Researcher: What are we starting from, and how does it sit?

The target is a DUF3168 domain-containing protein: MTNNSGPIAAARADLADILTRITSIPVLTSIPERLAPPCVVITEGTPLCNADENAHGAVTVRLSITVAVAPTTNALSVARLDSAVDSIVVGMVKEGMFAAVDAYQTIKGADGQAYLAAPITTTIHYTIEKD

The starting binder is a nanobody: QVKLEESGGGLVQAGGSLRLSCAASERPFGMFQMAWFRQAPGAEREFVAVISWASGYTYYADSVKGRFTISRDNAKVTVYLQMNNLKREDTAVYFCAVPKVYLFNLGPEDVAYWGQGTQVTVSS

Predicted complex (target, then binder):
């Protein structure tokens, strides 16, 4: 059976596969109704997709990876997030992937709990074949 | 250690078809793509096609686009190369490969594991 995914769908599936193999933290491909850290959530980057000016038929897909850790005191949360992010970034770089980590953020779960999270941006480059 | 075993090579007339298979003993850690390369006598190994394991997204060298189709069977840990409308210049040893990086524009330096190769000879 052939897979006819386009580049955006392919990027989501491939990134999920890679992240699942490089971290033991659960990887989610969409934002869940209830956030349950520790977790890694794949969402859209900005811009999500653009054609490459310099290479005809080339597209870049940008995805955001949010790494959230279980709630603890501030010092323990930072240390836990550092450890998870280091592991993910090192694993991504070993796979030849771009990773940019932005400043940590506080996010609020449906339970009203504050969690510490790291936003990571990655890019995946595709060539769209002409028929 | 991962073992990649190619099969399906042989002698074929120009305009004919062949289907190559490559079975891996198991999905190795770090395998997110599988690829085919080929090497004509006296030449460097050149990229032919790649497929992403999870998504099934494919990319082909310009020289084979529209004639070759890469596919995979995840359960069998097997990749295939359907080669149609074969030409004299397709004569080469074909190698199954597992890249060491997640990349579609692959060179031989990007490969972690090579198969032993299978000969394809296209006669006029």
């Amino acid at each position: 059976m052939t897979n006819n995914s386009g580049p955006i769908a392919a990027a989501r599936a491939d990134l999920a596969d890679i992240l699942t193999r490089i971290t033991s933290i659960p990887v989610l491909t969409s934002i869940p109704e209830r956030l349950a850290p520790p977790c890694v959530v794949i969402t859209e980057g900005t811009p999500l997709c653009n054609a490459d000016e310099n290479a005809h038929g080339a597209v870049t897909v940008r995805l955001s990876i949010t790494v959230a850790v279980a709630p603890t005191t501030n010092a323990l949360s930072v240390a836990r997030l550092d450890s998870a992010v280091d592991s993910i970034v090192v694993g991504m770089v070993k796979e030849g992937m771009f990773a940019a980590v932005d400043a940590y953020q506080t996010i609020k779960g449906a339970d009203g709990q504050a969690y510490l999270a790291a936003p990571i941006t990655t890019t995946i480059h595709y060539t769209i074949e002409k028929d | 250690q991962v073992k990649l075993e190619e099969s399906g090579g042989g002698l074929v007339q120009a305009g004919g078809s062949l289907r190559l298979s490559c079975a891996a003993s198991e999905r190795p850690f770090g395998m997110f793509q599988m690829a085919w390369f080929r090497q004509a006598p006296g030449a460097e190994r050149e990229f032919v096609a790649v497929i992403s394991w999870a998504s099934g997204y494919t990319y082909y060298a310009d020289s084979v686009k529209g004639r070759f189709t890469i596919s995979r069977d995840n359960a069998k840990v097997t990749v295939y190369l359907q080669m149609n409308n074969l030409k004299r210049e397709d004569t080469a040893v074909y190698f199954c490969a597992v890249p060491k990086v997640y990349l579609f524009n692959l060179g031989p330096e990007d490969v972690a594991y090579w198969g032993q190769g299978t000969q394809v000879t296209v006669s006029s």

Modeller: Every structure and effect here is computed, with no experimental confirmation. Numbering runs sequentially along each chain, not by an antibody scheme. The binder's CDR1 lies against the target's helical D17, I18, R21 and E95. CDR2 reaches from target D14 to the strand carrying Y126 and T127, while CDR3's Y102 packs against target I18, M97 and I124. The best design so far is our reference.

Researcher: If W53L were made in CDR2, would binding suffer?

Modeller: Yes, predicted binding would suffer badly. The variant has no reliable pose, yet W53 makes no steady target contact, so contacts don't explain this. Its ring may support the loop's shape.

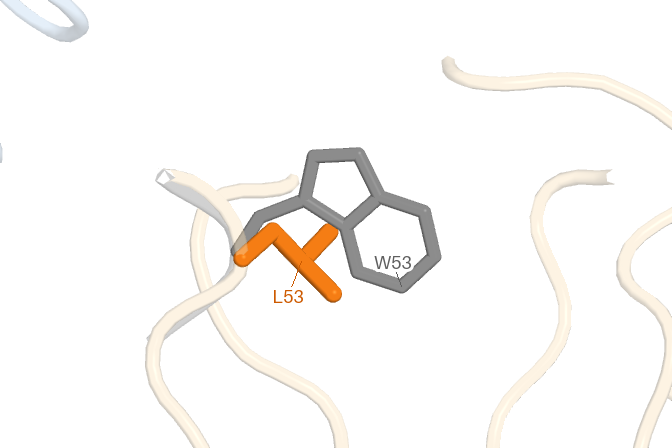
W53L, with no target residue near enough to draw; close-ups show old side chains gray, new ones orange and target residues blue. In every panel, a dashed line is a polar contact in that particular model; some don't hold up in repeat predictions, and the text doesn't count them.

Researcher: With P28T in CDR1 and L103R in CDR3, does the binder become less sticky?

Modeller: No, it is predicted to be about equally sticky. Position 28 bonds to target R21 through its backbone, which threonine preserves, and neither residue at 103 makes steady contact. Binder F29 gains packing against target I22, but the reference stays.

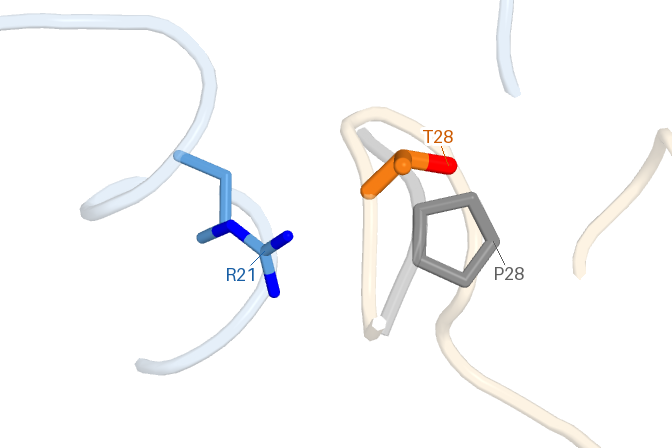
P28T beside target R21.

Researcher: Does R27L, in CDR1, leave binding intact?

Modeller: No, it greatly impairs predicted binding, leaving no dependable pose. R27 forms a salt bridge with target D17 and packs against R21 despite their like charges. Leucine cannot pair with the aspartate, which probably accounts for the loss.

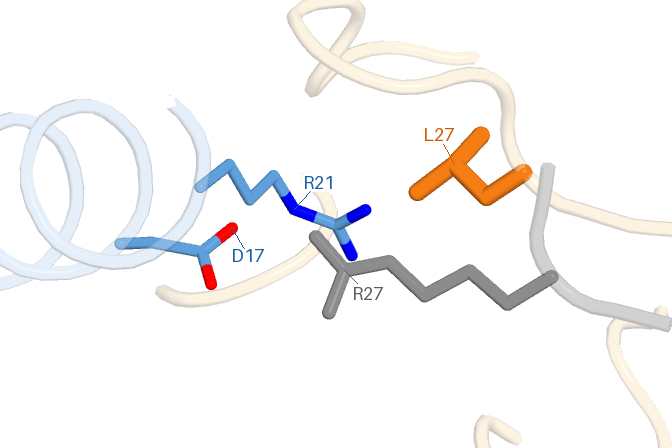
R27L with target D17 and R21.

Researcher: If we swap in F32L, in CDR1, does the binder hold on any differently?

Modeller: Yes, its predicted hold is far weaker, with no convincing placement. F32 rests against target D17, I18, R21 and E95, and branched leucine may fit poorly where the flat ring lies.

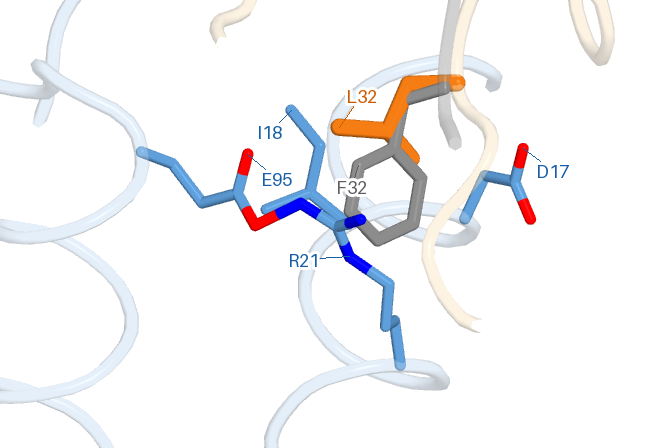
F32L with target D17, I18, R21 and E95.

Researcher: Following A54W in CDR2, how does the binder compare with the reference?

Modeller: It is predicted to bind far worse. A54 sits against target D17, and the variant finds no settled pose. There is probably too little room beside that helix for tryptophan.

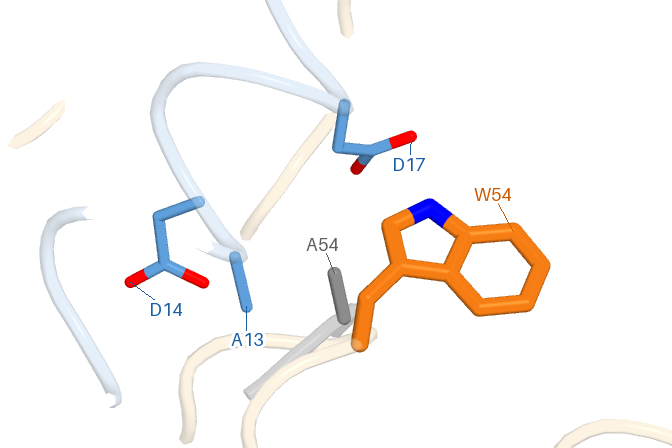
A54W, overlaid on the earlier pose, with target A13, D14 and D17.

Researcher: If F29Q in CDR1 and S55Y in CDR2 were made, would binding suffer?

Modeller: Yes, severely in the prediction, and the pose becomes uncertain. F29 only grazes target R21, whereas S55 packs against A10 and hydrogen-bonds to D14 through backbone and side chain. Tyrosine may crowd that spot, though either change could be responsible.

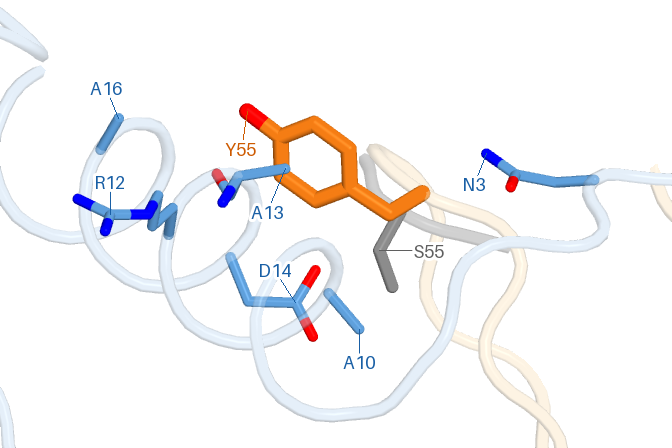
S55Y, overlaid on the earlier pose, with target residues including A10 and D14.

Researcher: With F32M, does the binder become less sticky?

Modeller: Yes, much less sticky by prediction, with no trustworthy pose. Methionine is flexible and hydrophobic, but apparently cannot reproduce this CDR1 ring's fit against target I18 and its neighbours either.

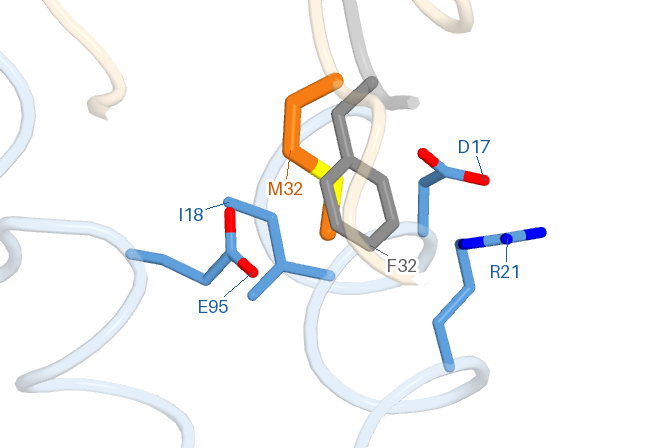
F32M with target D17, I18, R21 and E95.

Researcher: Do S55F and Y59A, both in CDR2, leave binding intact?

Modeller: No, they sharply impair modelled binding and leave the placement unresolved. The pair removes the serine hydroxyl that bonds to target D14 and the ring that packs against T127. Their effects cannot be separated.

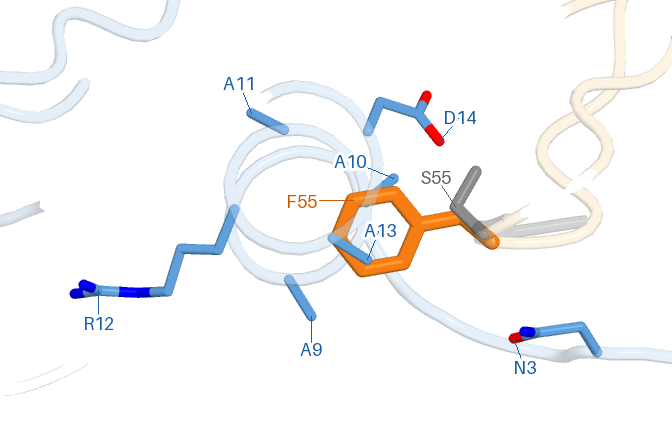
S55F, overlaid on the earlier pose, with target residues including A10, A13 and D14.

Researcher: If we swap in Y57F, in CDR2, does the binder hold on any differently?

Modeller: Yes, it is predicted to lose much of its hold, and no reliable pose emerges. Y57 packs against target P7, A10 and Y126 and hydrogen-bonds to the T127 backbone. Phenylalanine lacks only the hydroxyl, suggesting that bond matters.

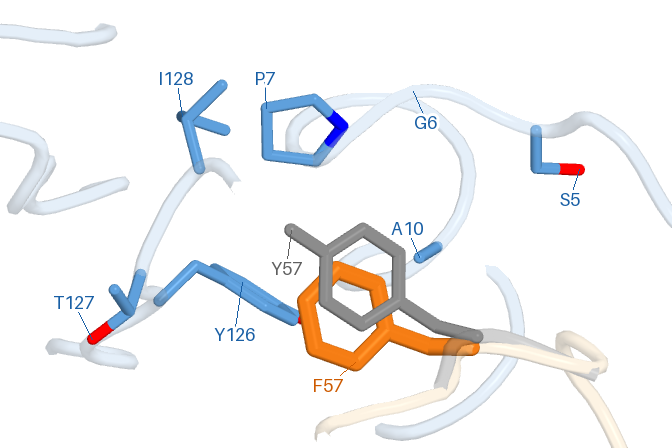
Y57F, overlaid on the earlier pose, with target residues including P7, A10, Y126 and T127.

Researcher: Following F32G, how does the binder compare with the reference?

Modeller: It is predicted to bind better, and becomes the reference. Glycine gives up the ring's packing and just brushes target E95, and binder Y102 loses its backbone bond to E95. However, binder F29 now packs against target I22, G91 and K94. Perhaps removing the side chain lets CDR1 resettle, while leucine and methionine offer neither that freedom nor the ring's fit.

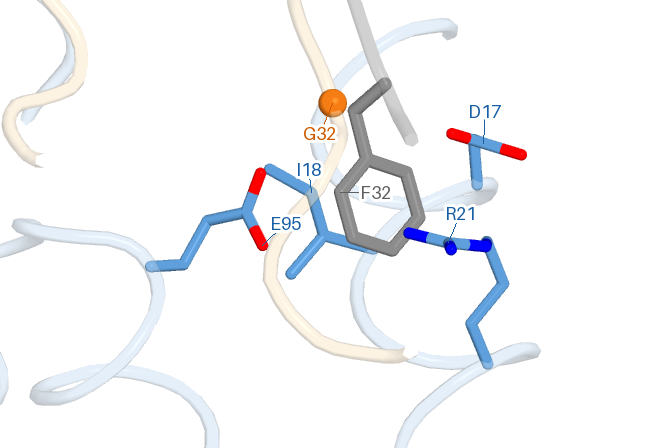
F32G with target D17, I18, R21 and E95.

Researcher: If G30K were made in CDR1, would binding suffer?

Modeller: Yes, predicted binding would suffer. G30's backbone hydrogen-bonds to target E95. Lysine loses that bond and only skims R21 and E95, although binder F29 gains a backbone bond to R21. Glycine's flexibility may matter more here than an opposite charge near the glutamate.

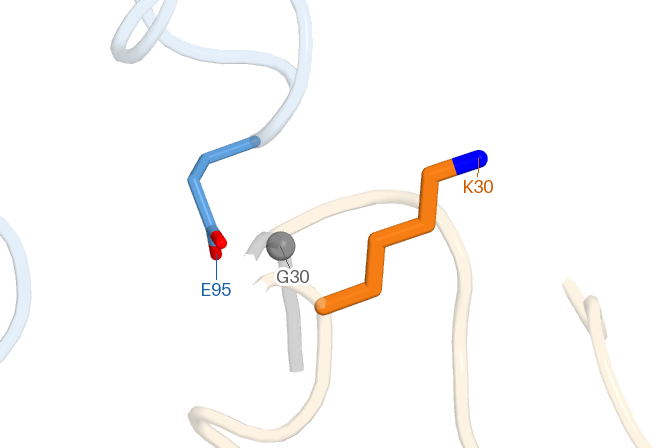
G30K beside target E95.

Researcher: With P28T and M31Q, both in CDR1, does the binder become less sticky?

Modeller: No, its computed stickiness is about the same. Position 28 loses its backbone bond to target R21, while position 31 goes from slight contact with E95 to a backbone bond. These may offset each other, and neither change is kept.

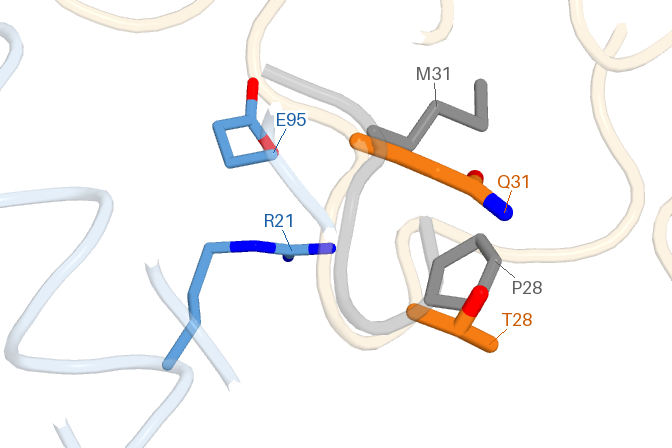
M31Q and P28T with target R21 and E95.

Researcher: Does A54G leave binding intact?

Modeller: Yes, and it improves predicted binding, so it joins F32G in the reference. Alanine's packing against target D17 gives way to light contact with A13, D14 and D17. A backbone bond to target E95 also shifts from binder G30 to M31. Together with the tryptophan result, this suggests CDR2 benefits from minimal bulk here.

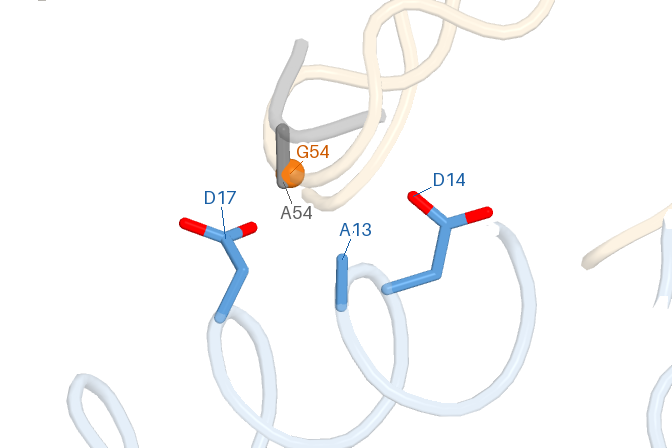
A54G with target A13, D14 and D17.

Researcher: If we swap in F29P in CDR1 and N105D in CDR3, does the binder hold on any differently?

Modeller: Yes, it is predicted to hold on better, and both changes carry forward. F29 packs against target I22, V90, G91 and K94. Proline keeps only I22, but binder G30 regains its backbone bond to E95. Position 105 hardly reaches target T127 either way. Proline may brace the loop, though neither change can be credited alone.

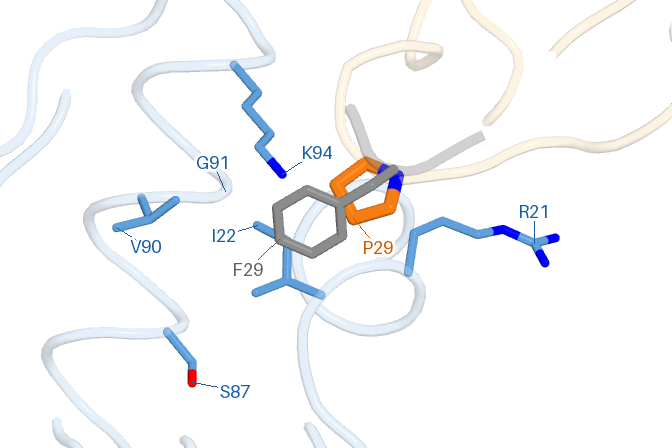
F29P with target R21, I22, S87, V90, G91 and K94.

Researcher: Following Y102Q in CDR3, how does the binder compare with the reference?

Modeller: It is predicted to bind worse. In this reference, Y102 packs against target I18, E95, M97 and I124, with backbone bonds to E95 and G96. Glutamine retains only the I18 packing. Binder P29 also loses target I22, and M31 and G32 lose their bonds to E95. The ring seems to fill a largely hydrophobic patch and help seat CDR1.

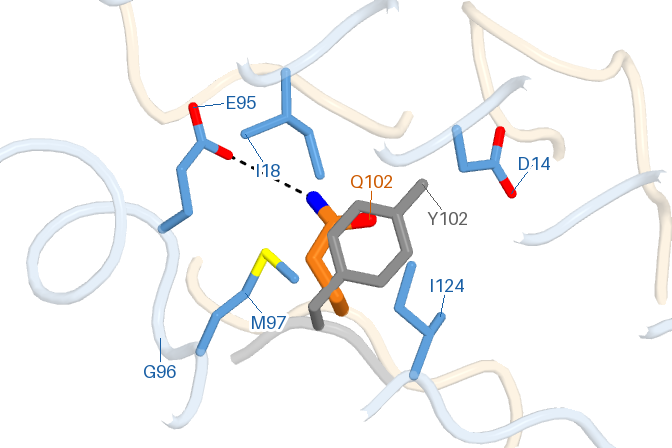
Y102Q with target D14, I18, E95, G96, M97 and I124.

Researcher: If G30Q and Y102P were made, would binding suffer?

Modeller: Yes, predicted binding would fall steeply, with no credible pose. Glutamine restricts the CDR1 backbone that bonds to target E95. Proline removes the CDR3 ring, along with an amide hydrogen available for backbone bonding. Either could contribute.

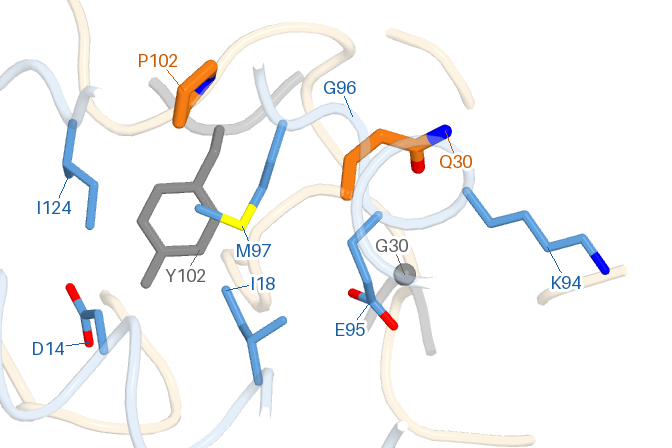
Y102P and G30Q with target residues including I18, E95, G96, M97 and I124.

Researcher: Which design is best overall?

Modeller: The one carrying F29P, F32G, A54G and N105D, which has a confidently modelled interface and far better predicted binding than the start.

Its sequence is: QVKLEESGGGLVQAGGSLRLSCAASERPPGMGQMAWFRQAPGAEREFVAVISWGSGYTYYADSVKGRFTISRDNAKVTVYLQMNNLKREDTAVYFCAVPKVYLFDLGPEDVAYWGQGTQVTVSS

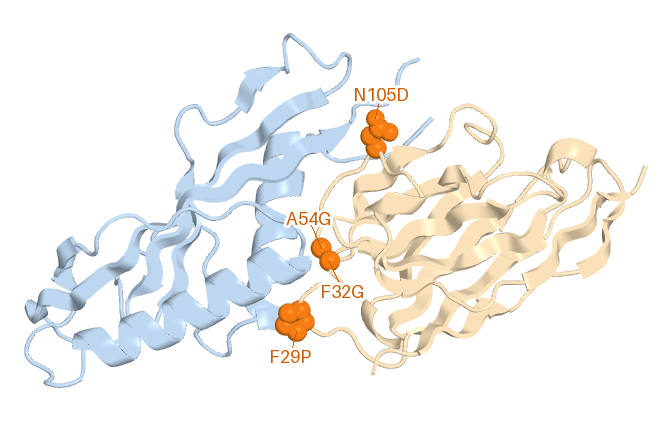
The final complex, with the target pale blue, the binder pale orange and changed side chains as orange spheres.

Researcher: What does this target want from a binder?

Modeller: The predictions favor a positive R27 against target D17, a hydroxyl-bearing Y57 at the T127 backbone, and an aromatic Y102 over I18, M97 and I124. They favor glycine at binder positions 30, 32 and 54, with the backbone of 30 to 32 bonding to target E95. Small polar S52 and S55 bond to target D14, while framework Y60 and K65 engage E129, though none of these is changed alone. The predictions argue against bulk at 54 and probably 55, leucine or methionine at 32, lysine at 30, and trading W53 for leucine, even though it makes no steady target contact.